# Designing a minibinder against a (2Fe-2S)-binding protein

The target was a (2Fe-2S)-binding protein from the Parcubacteria group, or possibly one domain of it.

Target sequence: MSKQLNIPIGDISIGKKKRFEISGKKITVYHLQDGWFALDDECTHKGASLVQGVIIDDHIIECPRHGARFDIKTGKVLALPATHPLKTYKVLVEGDEVVVMIEDDECCGGSGAQDGCCGGQCGCGKNGH

Starting binder: PRRFRMILPINGELFTVYFAMNDKRPFVYARQLYKNGKYRDSRVEKDDFYYFKSQAKEFEELN

Here is the predicted structure of the unmutated complex.
Amino acid sequence: MSKQLNIPIGDISIGKKKRFEISGKKITVYHLQDGWFALDDECTHKGASLVQGVIIDDHIIECPRHGARFDIKTGKVLALPATHPLKTYKVLVEGDEVVVMIEDDECCGGSGAQDGCCGGQCGCGKNGH
Amino acid sequence: PRRFRMILPINGELFTVYFAMNDKRPFVYARQLYKNGKYRDSRVEKDDFYYFKSQAKEFEELN
Repeated sequence: MSKQLNIPIGDISIGKKKRFEISGKKITVYHLQDGWFALDDECTHKGASLVQGVIIDDHIIECPRHGARFDIKTGKVLALPATHPLKTYKVLVEGDEVVVMIEDDECCGGSGAQDGCCGGQCGCGKNGH
Repeated sequence: PRRFRMILPINGELFTVYFAMNDKRPFVYARQLYKNGKYRDSRVEKDDFYYFKSQAKEFEELN
């Protein structure tokens, strides 16, 4: 966790969303009735930009190209043709700013973890001795 | 039309999806079943159908 987006809380009205690009990642931030959420912008189906899509029922984002749907709060797929969830990012509201935490590859490349971080879990307690 | 049932991994969980394919159309109808007993009908492209088939845990053509 080495980078973050700081967004003035007034930049995105309730029911709206905005795309940001940081470190080569395209991220859309959603201001919903009950909070703030951040997800990858590219649909997992074929890469369409979700900031161009429609928010449905205050918790669903529908892809504009082929109608895949995702739960904004969890990133999970709700409707085909997508089958893989969107990456989610932790969001905190601090004063008059919204802070989106961008986690890079630290887990996979973290101290001591070799190549098995994402597939074999980075050596977190696996050395039971 | 030809009809199919697949068990697909969606979000890493297994879901039943039914398909109906008419060779005269460029798309495939899909019916995605949800855990709460509801469903959503949609159209998917034929390349999506074949991609889903390649990922399906179970695949059956229906009559």

All structures and outcomes here are computational predictions, not laboratory measurements.

## The strands facing target residues 77 to 83

The first step made two binder mutations, P9F and Q32E. P9, in strand 1, had grazed target T83, while Q32, in strand 3, lay against target L80 and hydrogen-bonded to its backbone. The prediction suggested poorer binding, so the starting design remained the running best. E32 kept that bond, but F9 found no steady partner, and binder N11 lost its backbone hydrogen bond to target T83. Either mutation could have been responsible.

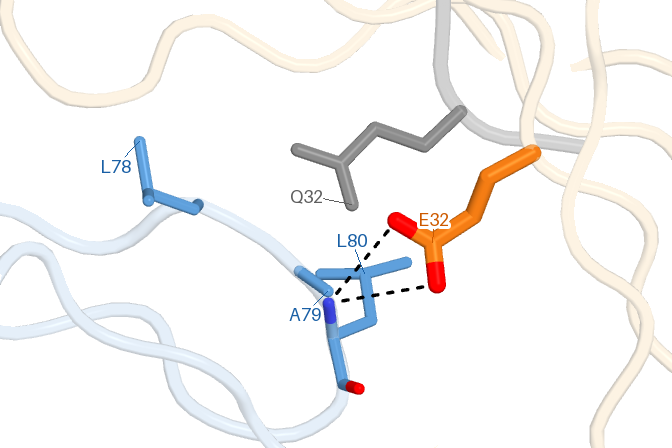
Q32E beside target L78, A79 and L80, with the old side chain gray, the new one orange and target residues blue. The close-ups each come from a single predicted structure, whose polar contacts are dashed; the text follows the consensus of the predictions, so the two can differ.

Step 2 changed strand 4 with R40Y and V44I. R40 had formed a salt bridge with target E62, bonded to the G67 backbone and touched A79, but also pressed against the like-charged R69. V44 had just reached target P81. This binder was predicted to outperform the running best, and both mutations were carried forward. Y40 rested on target L78 and A79, I44 met L80 and P81, and binder S42 gained a hydrogen bond to the L80 backbone. Less repulsion and more nonpolar contact plausibly outweighed the lost salt bridge.

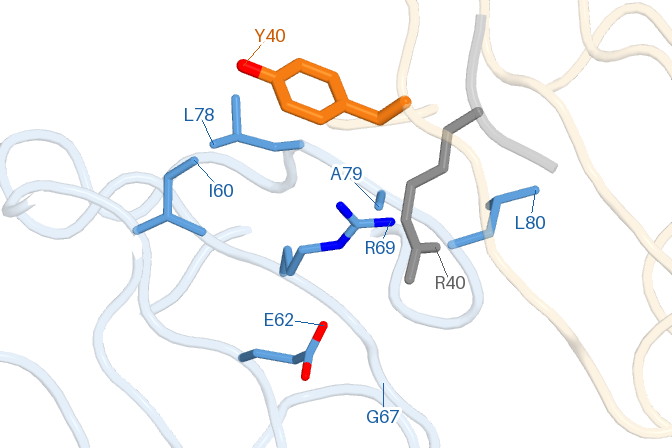
R40Y among target E62, G67, R69, L78 and A79.

Step 3 combined L8F with Y40R. L8 had brushed target L80, and Y40 had covered L78 and A79. The pair was expected to lower affinity sharply and was dropped. F8 reached target L80 and T83, but R40 sat beside R69 without a salt bridge, and binder S42 lost its backbone partner. Charge repulsion was a likely contributor, though L8F was not cleared.

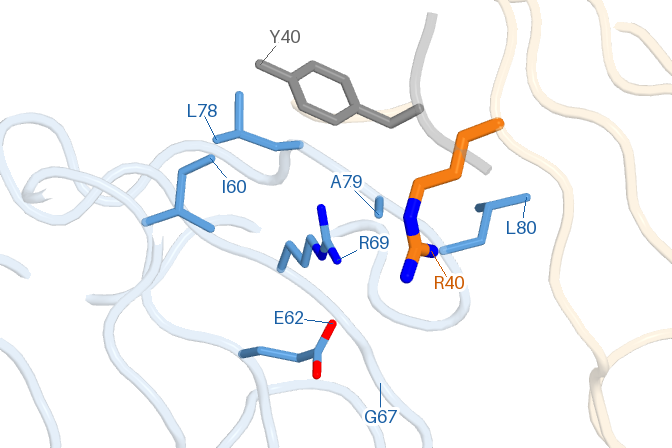
Y40R near target R69, L78 and A79.

Step 4 tested Y34M alone, replacing a strand 3 tyrosine that hydrogen-bonded to the backbone of target V77 and L78. The computed verdict was strongly affinity-reducing, and Y34 stayed. M34 only skimmed L78. A flexible methionine was apparently a poor substitute for a broad, rigid ring, although ring and hydroxyl had been removed together.

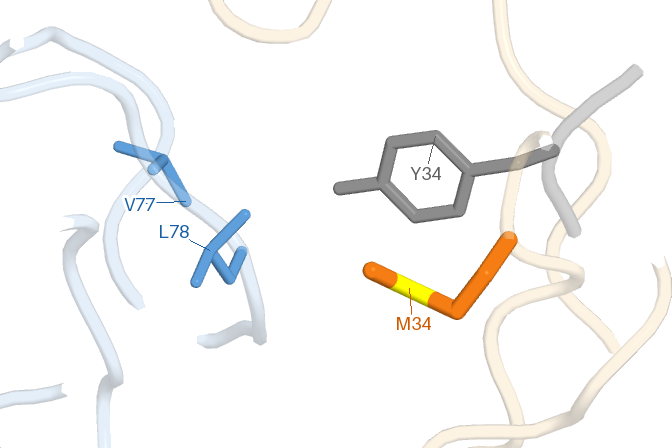
Y34M beside target V77 and L78.

In step 5, Y40K replaced the ring lying against target L78 and A79. Predicted binding worsened greatly, and the mutation was rejected. The binder could not be placed reliably, so its new contacts were unknown. Lysine probably suited this spot badly because it removed aromatic surface and brought positive charge toward target R69.

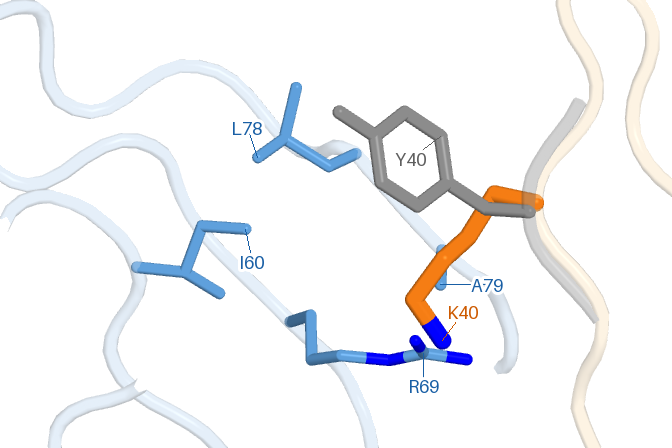
Y40K, laid onto the earlier design's pose, near target I60, R69, L78 and A79.

Step 6 altered strand 1 with P9S and I10L. P9 had lightly touched target T83, whereas I10 nestled against V77, L80 and T83. Modelling suggested poorer binding, and neither was kept. S9 made no lasting contact, L10 missed V77, and binder N11 again lost its backbone bond to T83. Isoleucine's shape may have fitted better, but that bond had now disappeared with both replacements of P9, so the proline may also have mattered.

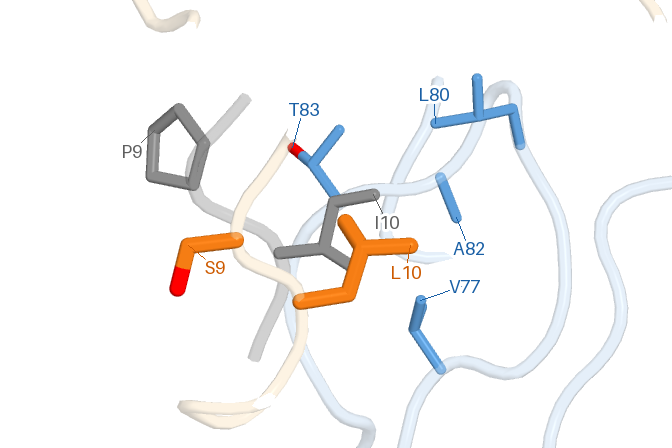
I10L and P9S near target V77, L80 and T83.

Step 7 introduced D23E and Q32V. D23, in a loop, had no steady target partner, and Q32 hydrogen-bonded to the backbone of target L80. This variant was predicted to bind better than the running best and replaced it. E23 also lacked a partner, V32 only brushed target L78, A79 and L80, and binder D48 gained contact with P81. A small, strand-favoring valine may have suited this nonpolar stretch, but the contacts did not clearly explain the gain.

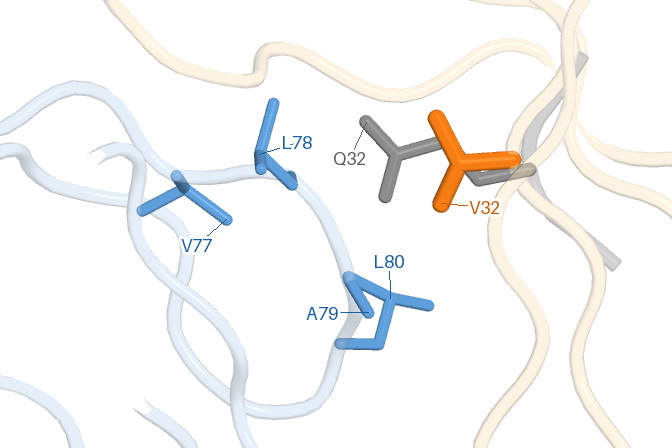
Q32V beside target V77, L78, A79 and L80.

Step 8 paired V32E with Y40R. V32 had skimmed target L78, A79 and L80, while Y40 now lay against I60, L78 and A79. The mutations were expected to weaken binding greatly and were discarded. E32 bonded to the L80 backbone, and R40 recovered its links to target E62 and G67, though still crowding R69. Binder Y34 lost its packing against L78, and S42 its bond to L80. The added polar contacts apparently could not repay those losses.

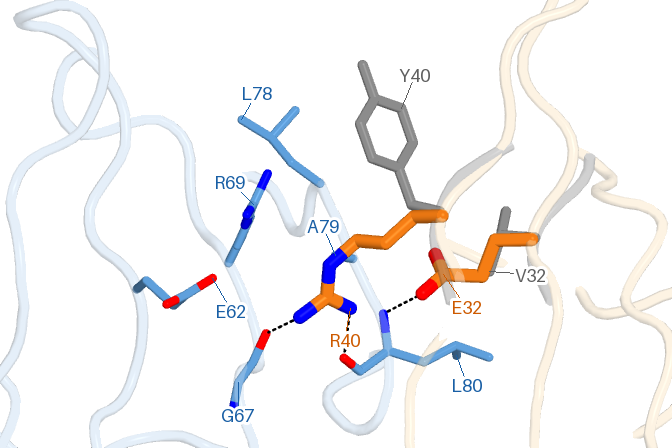
Y40R and V32E near target E62, R69, L78 and L80, with the old binder laid onto the new pose.

Step 9 made I10G and Y34Q. I10 had contacted target V77, L80 and T83, and Y34 had leaned on L78 while bonding to the V77 and L78 backbone. The pair was predicted to be strongly affinity-reducing and was set aside. G10 and Q34 made only glancing contacts. Binder L8 and F15 gained contact with target L80, but presumably could not replace two large, well-fitted side chains.

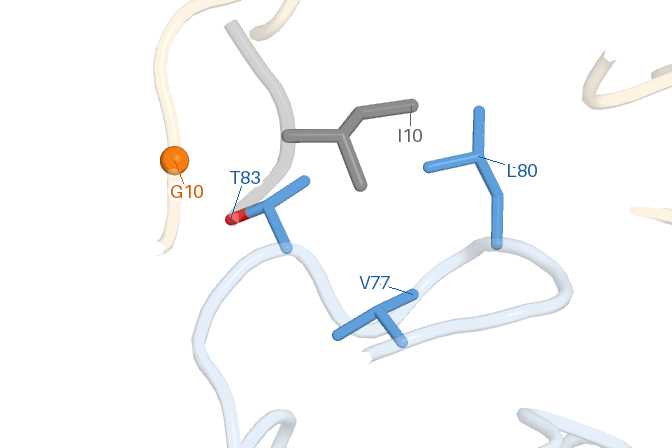
I10G near target V77, L80 and T83.

Step 10 revisited Y34M, now with V32 nearby, again removing the tyrosine that engaged target V77 and L78. Modelled binding worsened greatly, leaving the running best unchanged. M34 held no steady target contact at all. The same result in two backgrounds suggested that a nonpolar side chain alone was insufficient here and that shape mattered.

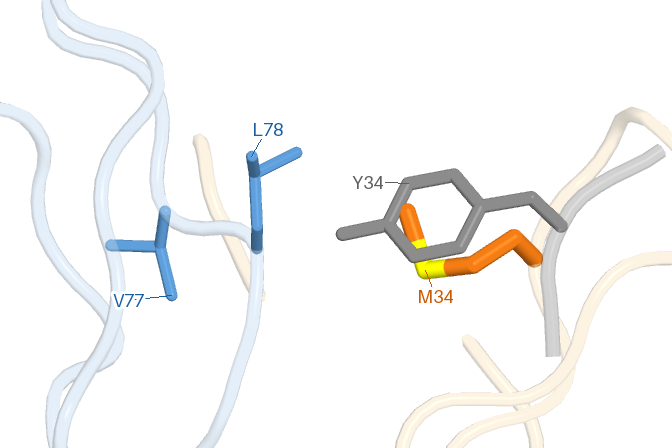
Y34M near target V77 and L78.

## Strand 4 and target L80 and P81

Step 11 combined S42M and I44V. S42 had hydrogen-bonded to the backbone of target L80, and I44 had rested against L80 and P81. The calculation suggested far poorer binding, and neither mutation was retained. No dependable binding position emerged. Methionine lacks serine's hydroxyl and might have crowded the target backbone, but this step could not separate the two changes.

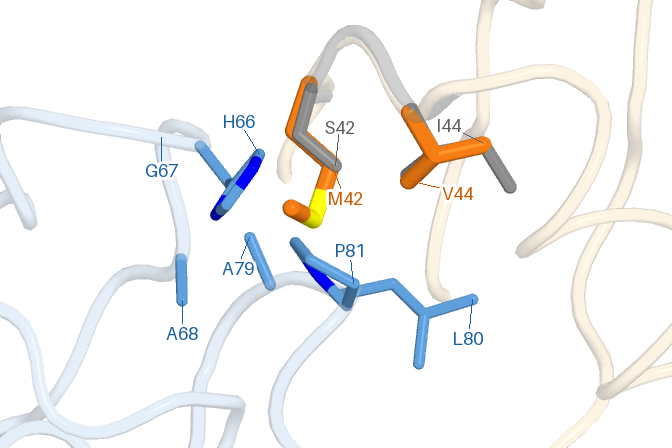
S42M and I44V, laid onto the earlier design's pose, near target H66, A79, L80 and P81.

Step 12 coupled Y40F with S42M. Y40 had covered target I60, L78 and A79, next to the bond between S42 and the L80 backbone. This binder was predicted to fall far short of the running best and was dropped. Its placement was again uncertain. S42M, common to both steps, became the main suspect, so little could be concluded about phenylalanine at position 40.

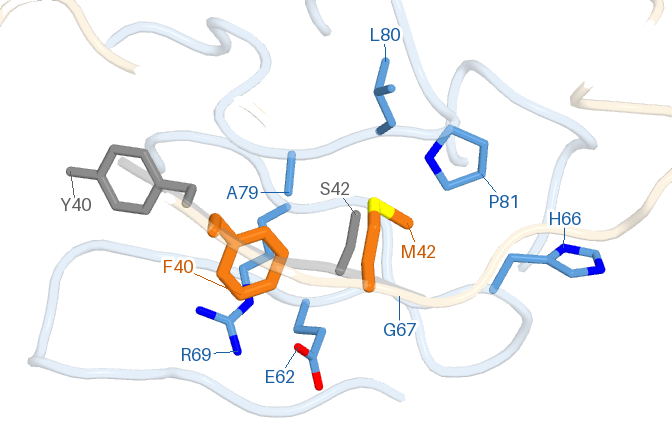
Y40F and S42M near target R69, A79, L80 and P81.

## The loop and helix around the central strands

Step 13 made N11E and I44V. N11, in the loop after strand 1, had touched target K76 and V77 and hydrogen-bonded to the V77 and T83 backbones. I44 had contacted L80 and P81. The pair was expected to lower affinity greatly and was rejected. Both new residues preserved these contacts, and E11 added target P85, although binder D48 lost P81. The contacts did not account for so large a drop.

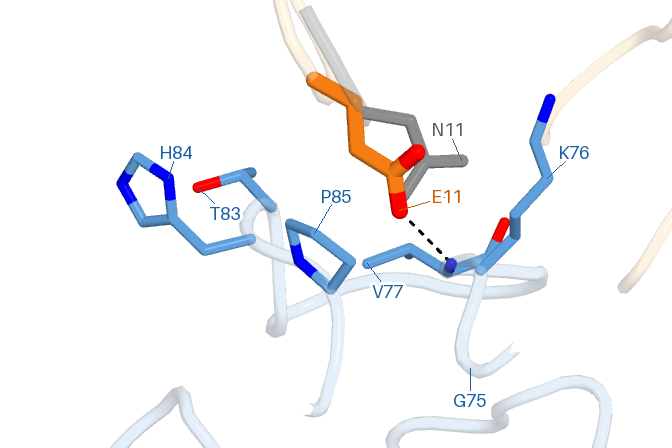
N11E among target K76, V77, T83 and P85.

Step 14 tried L8F with D48T. L8 had grazed target L80, and D48, in helix 1, had hydrogen-bonded to H45 and touched P81. The computed effect was strongly affinity-reducing, and both were abandoned. T48 kept H45 but lost P81, and F8 made only faint contacts. Binder F19 and S42 also lost their hold on L80, as with L8F in step 3, suggesting a wider disturbance that could not be assigned to either mutation.

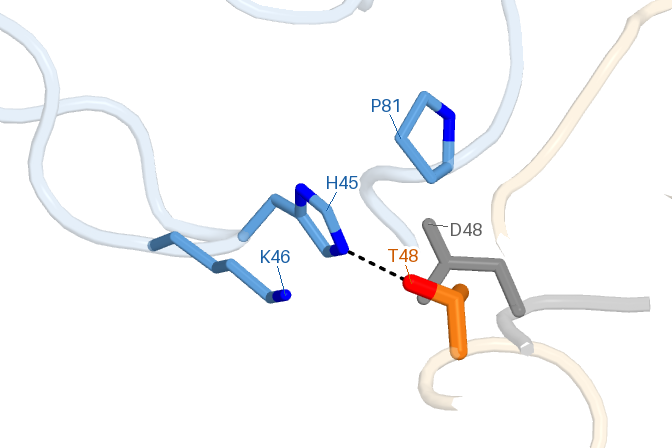
D48T near target H45, K46 and P81.

## Around target V77, L78 and L80

Step 15 introduced I10M and D41Q. I10 had fitted against target V77, L80 and T83, while D41 only brushed R69 and A79. Predicted binding worsened, and the running best stood. Q41 stayed marginal, and M10 lost L80. Leucine and methionine had each missed one of isoleucine's partners, hinting that its branched shape mattered, although removing a negative charge near target R69 could also have hurt.

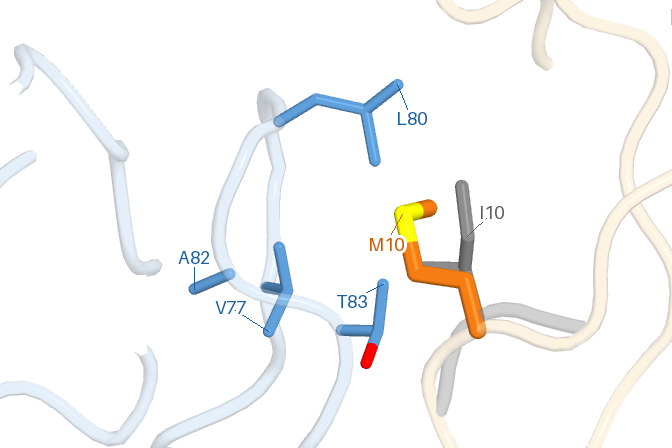
I10M near target V77, L80 and T83.

Step 16 tested Y34F alone, removing the hydroxyl that bonded to the backbone of target V77 and L78. The prediction suggested better binding, and this became the running best. F34 still lay against L78, without those hydrogen bonds. Together with the methionine results, this implied that the ring was the valuable part. The hydroxyl's bonds may not have repaid the cost of taking it out of water.

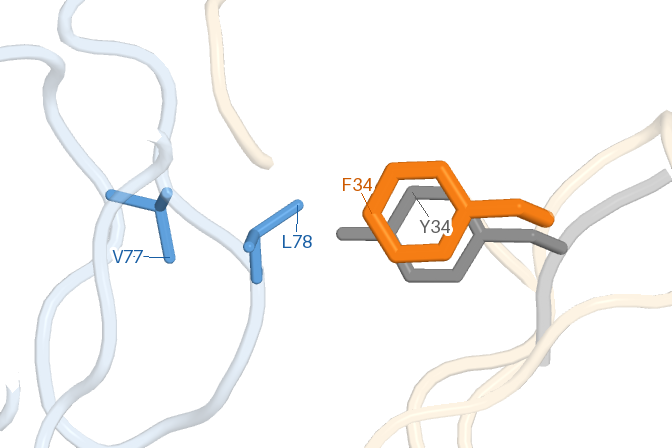
Y34F beside target V77 and L78.

Step 17 paired N11E with K46Y in the binder. N11 had engaged target K76, V77 and T83, whereas binder K46, in helix 1, had no steady partner. The variant was predicted to underperform the running best by a wide margin and was not kept. Y46 found no partner either, while E11 retained the old contacts and added target H84 and P85. The contacts again offered no explanation, but placing a carboxylate close to backbone carbonyls might have been costly.

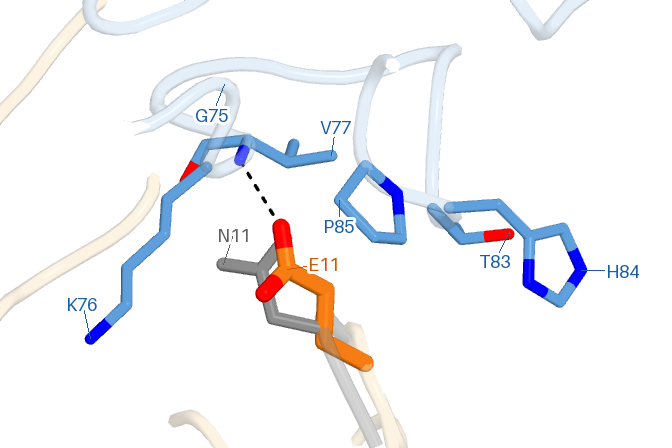
N11E among target K76, V77, T83, H84 and P85.

Step 18 restored two starting residues through F34Y and Y40R. F34 had rested on target L78, and Y40 on I60 and L78. The reversions were expected to lower affinity greatly and were discarded. Y34 now only skimmed L78, R40 again approached target R69, and binder F19, S42 and I44 all lost contact with L80. As in earlier steps, arginine seemed to unsettle the surrounding interface, though both mutations may have contributed.

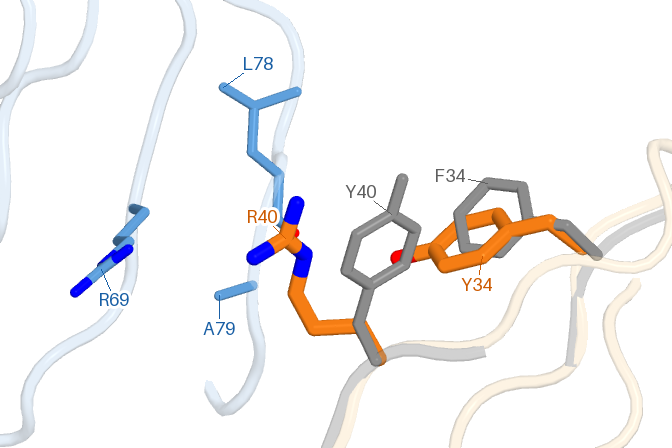
Y40R and F34Y near target R69, L78 and A79, with the old binder laid onto the new pose.

Step 19 isolated I44V, shortening the side chain that touched target L80 and P81. It was predicted to be roughly affinity-neutral, and I44 stayed. V44 kept both contacts, so the extra methyl group seemed to matter little. Although the backgrounds differed, this pointed to R40Y for the gain in step 2, and to S42M and N11E for the losses in steps 11 and 13.

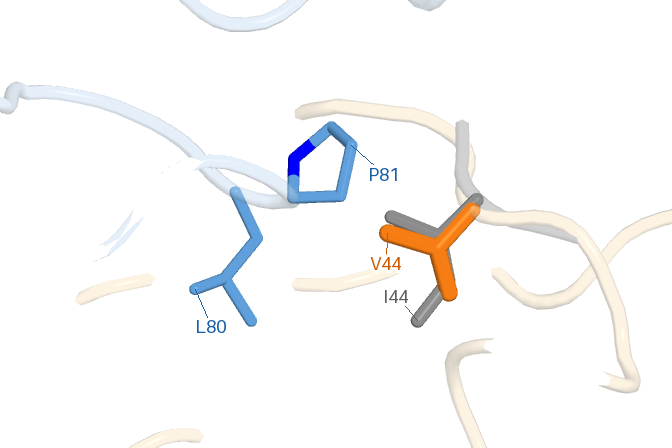
I44V beside target L80 and P81.

## The interface as a whole

The best design came from step 16 and carried D23E, Q32V, Y34F, R40Y and V44I. It was predicted to bind far better than the start, with a confidently modelled interface.

Final binder: PRRFRMILPINGELFTVYFAMNEKRPFVYARVLFKNGKYYDSRIEKDDFYYFKSQAKEFEELN

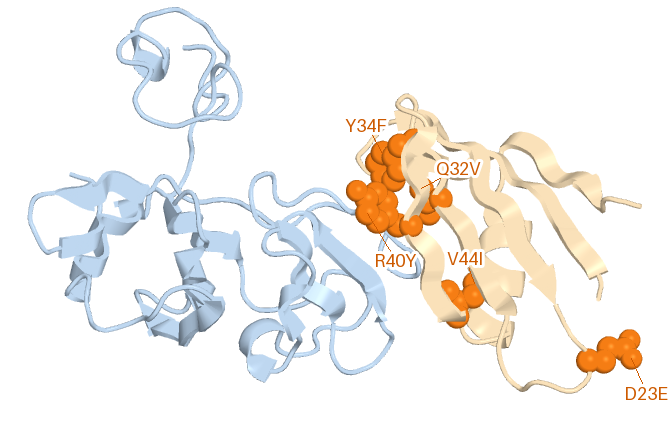
The final complex, with the target pale blue, the binder pale orange and side chains that differ from the start as orange spheres.

The predictions favored nonpolar cover over the target's stretch from V77 to T83. Target L80 was central, surrounded by binder I10, F19, A30, I44 and F52, while binder F34 and Y40 covered L78, with Y40 also reaching I60. The preferred side chains were phenylalanine at 34, tyrosine at 40, isoleucine at 10, and either isoleucine or valine at 44. Valine at 32 was favored too, though never tested alone.

The favored polar residues were compact: binder N11 bonded to the target backbone at V77 and T83, S42 to that of L80, and D48 to target H45. The predictions argued against positive charge at binder position 40, near target R69, and against losing the ring at 34. On evidence from paired mutations only, they also disfavored bulk at 8 or 42, glutamate at 11 or 32, and replacing P9.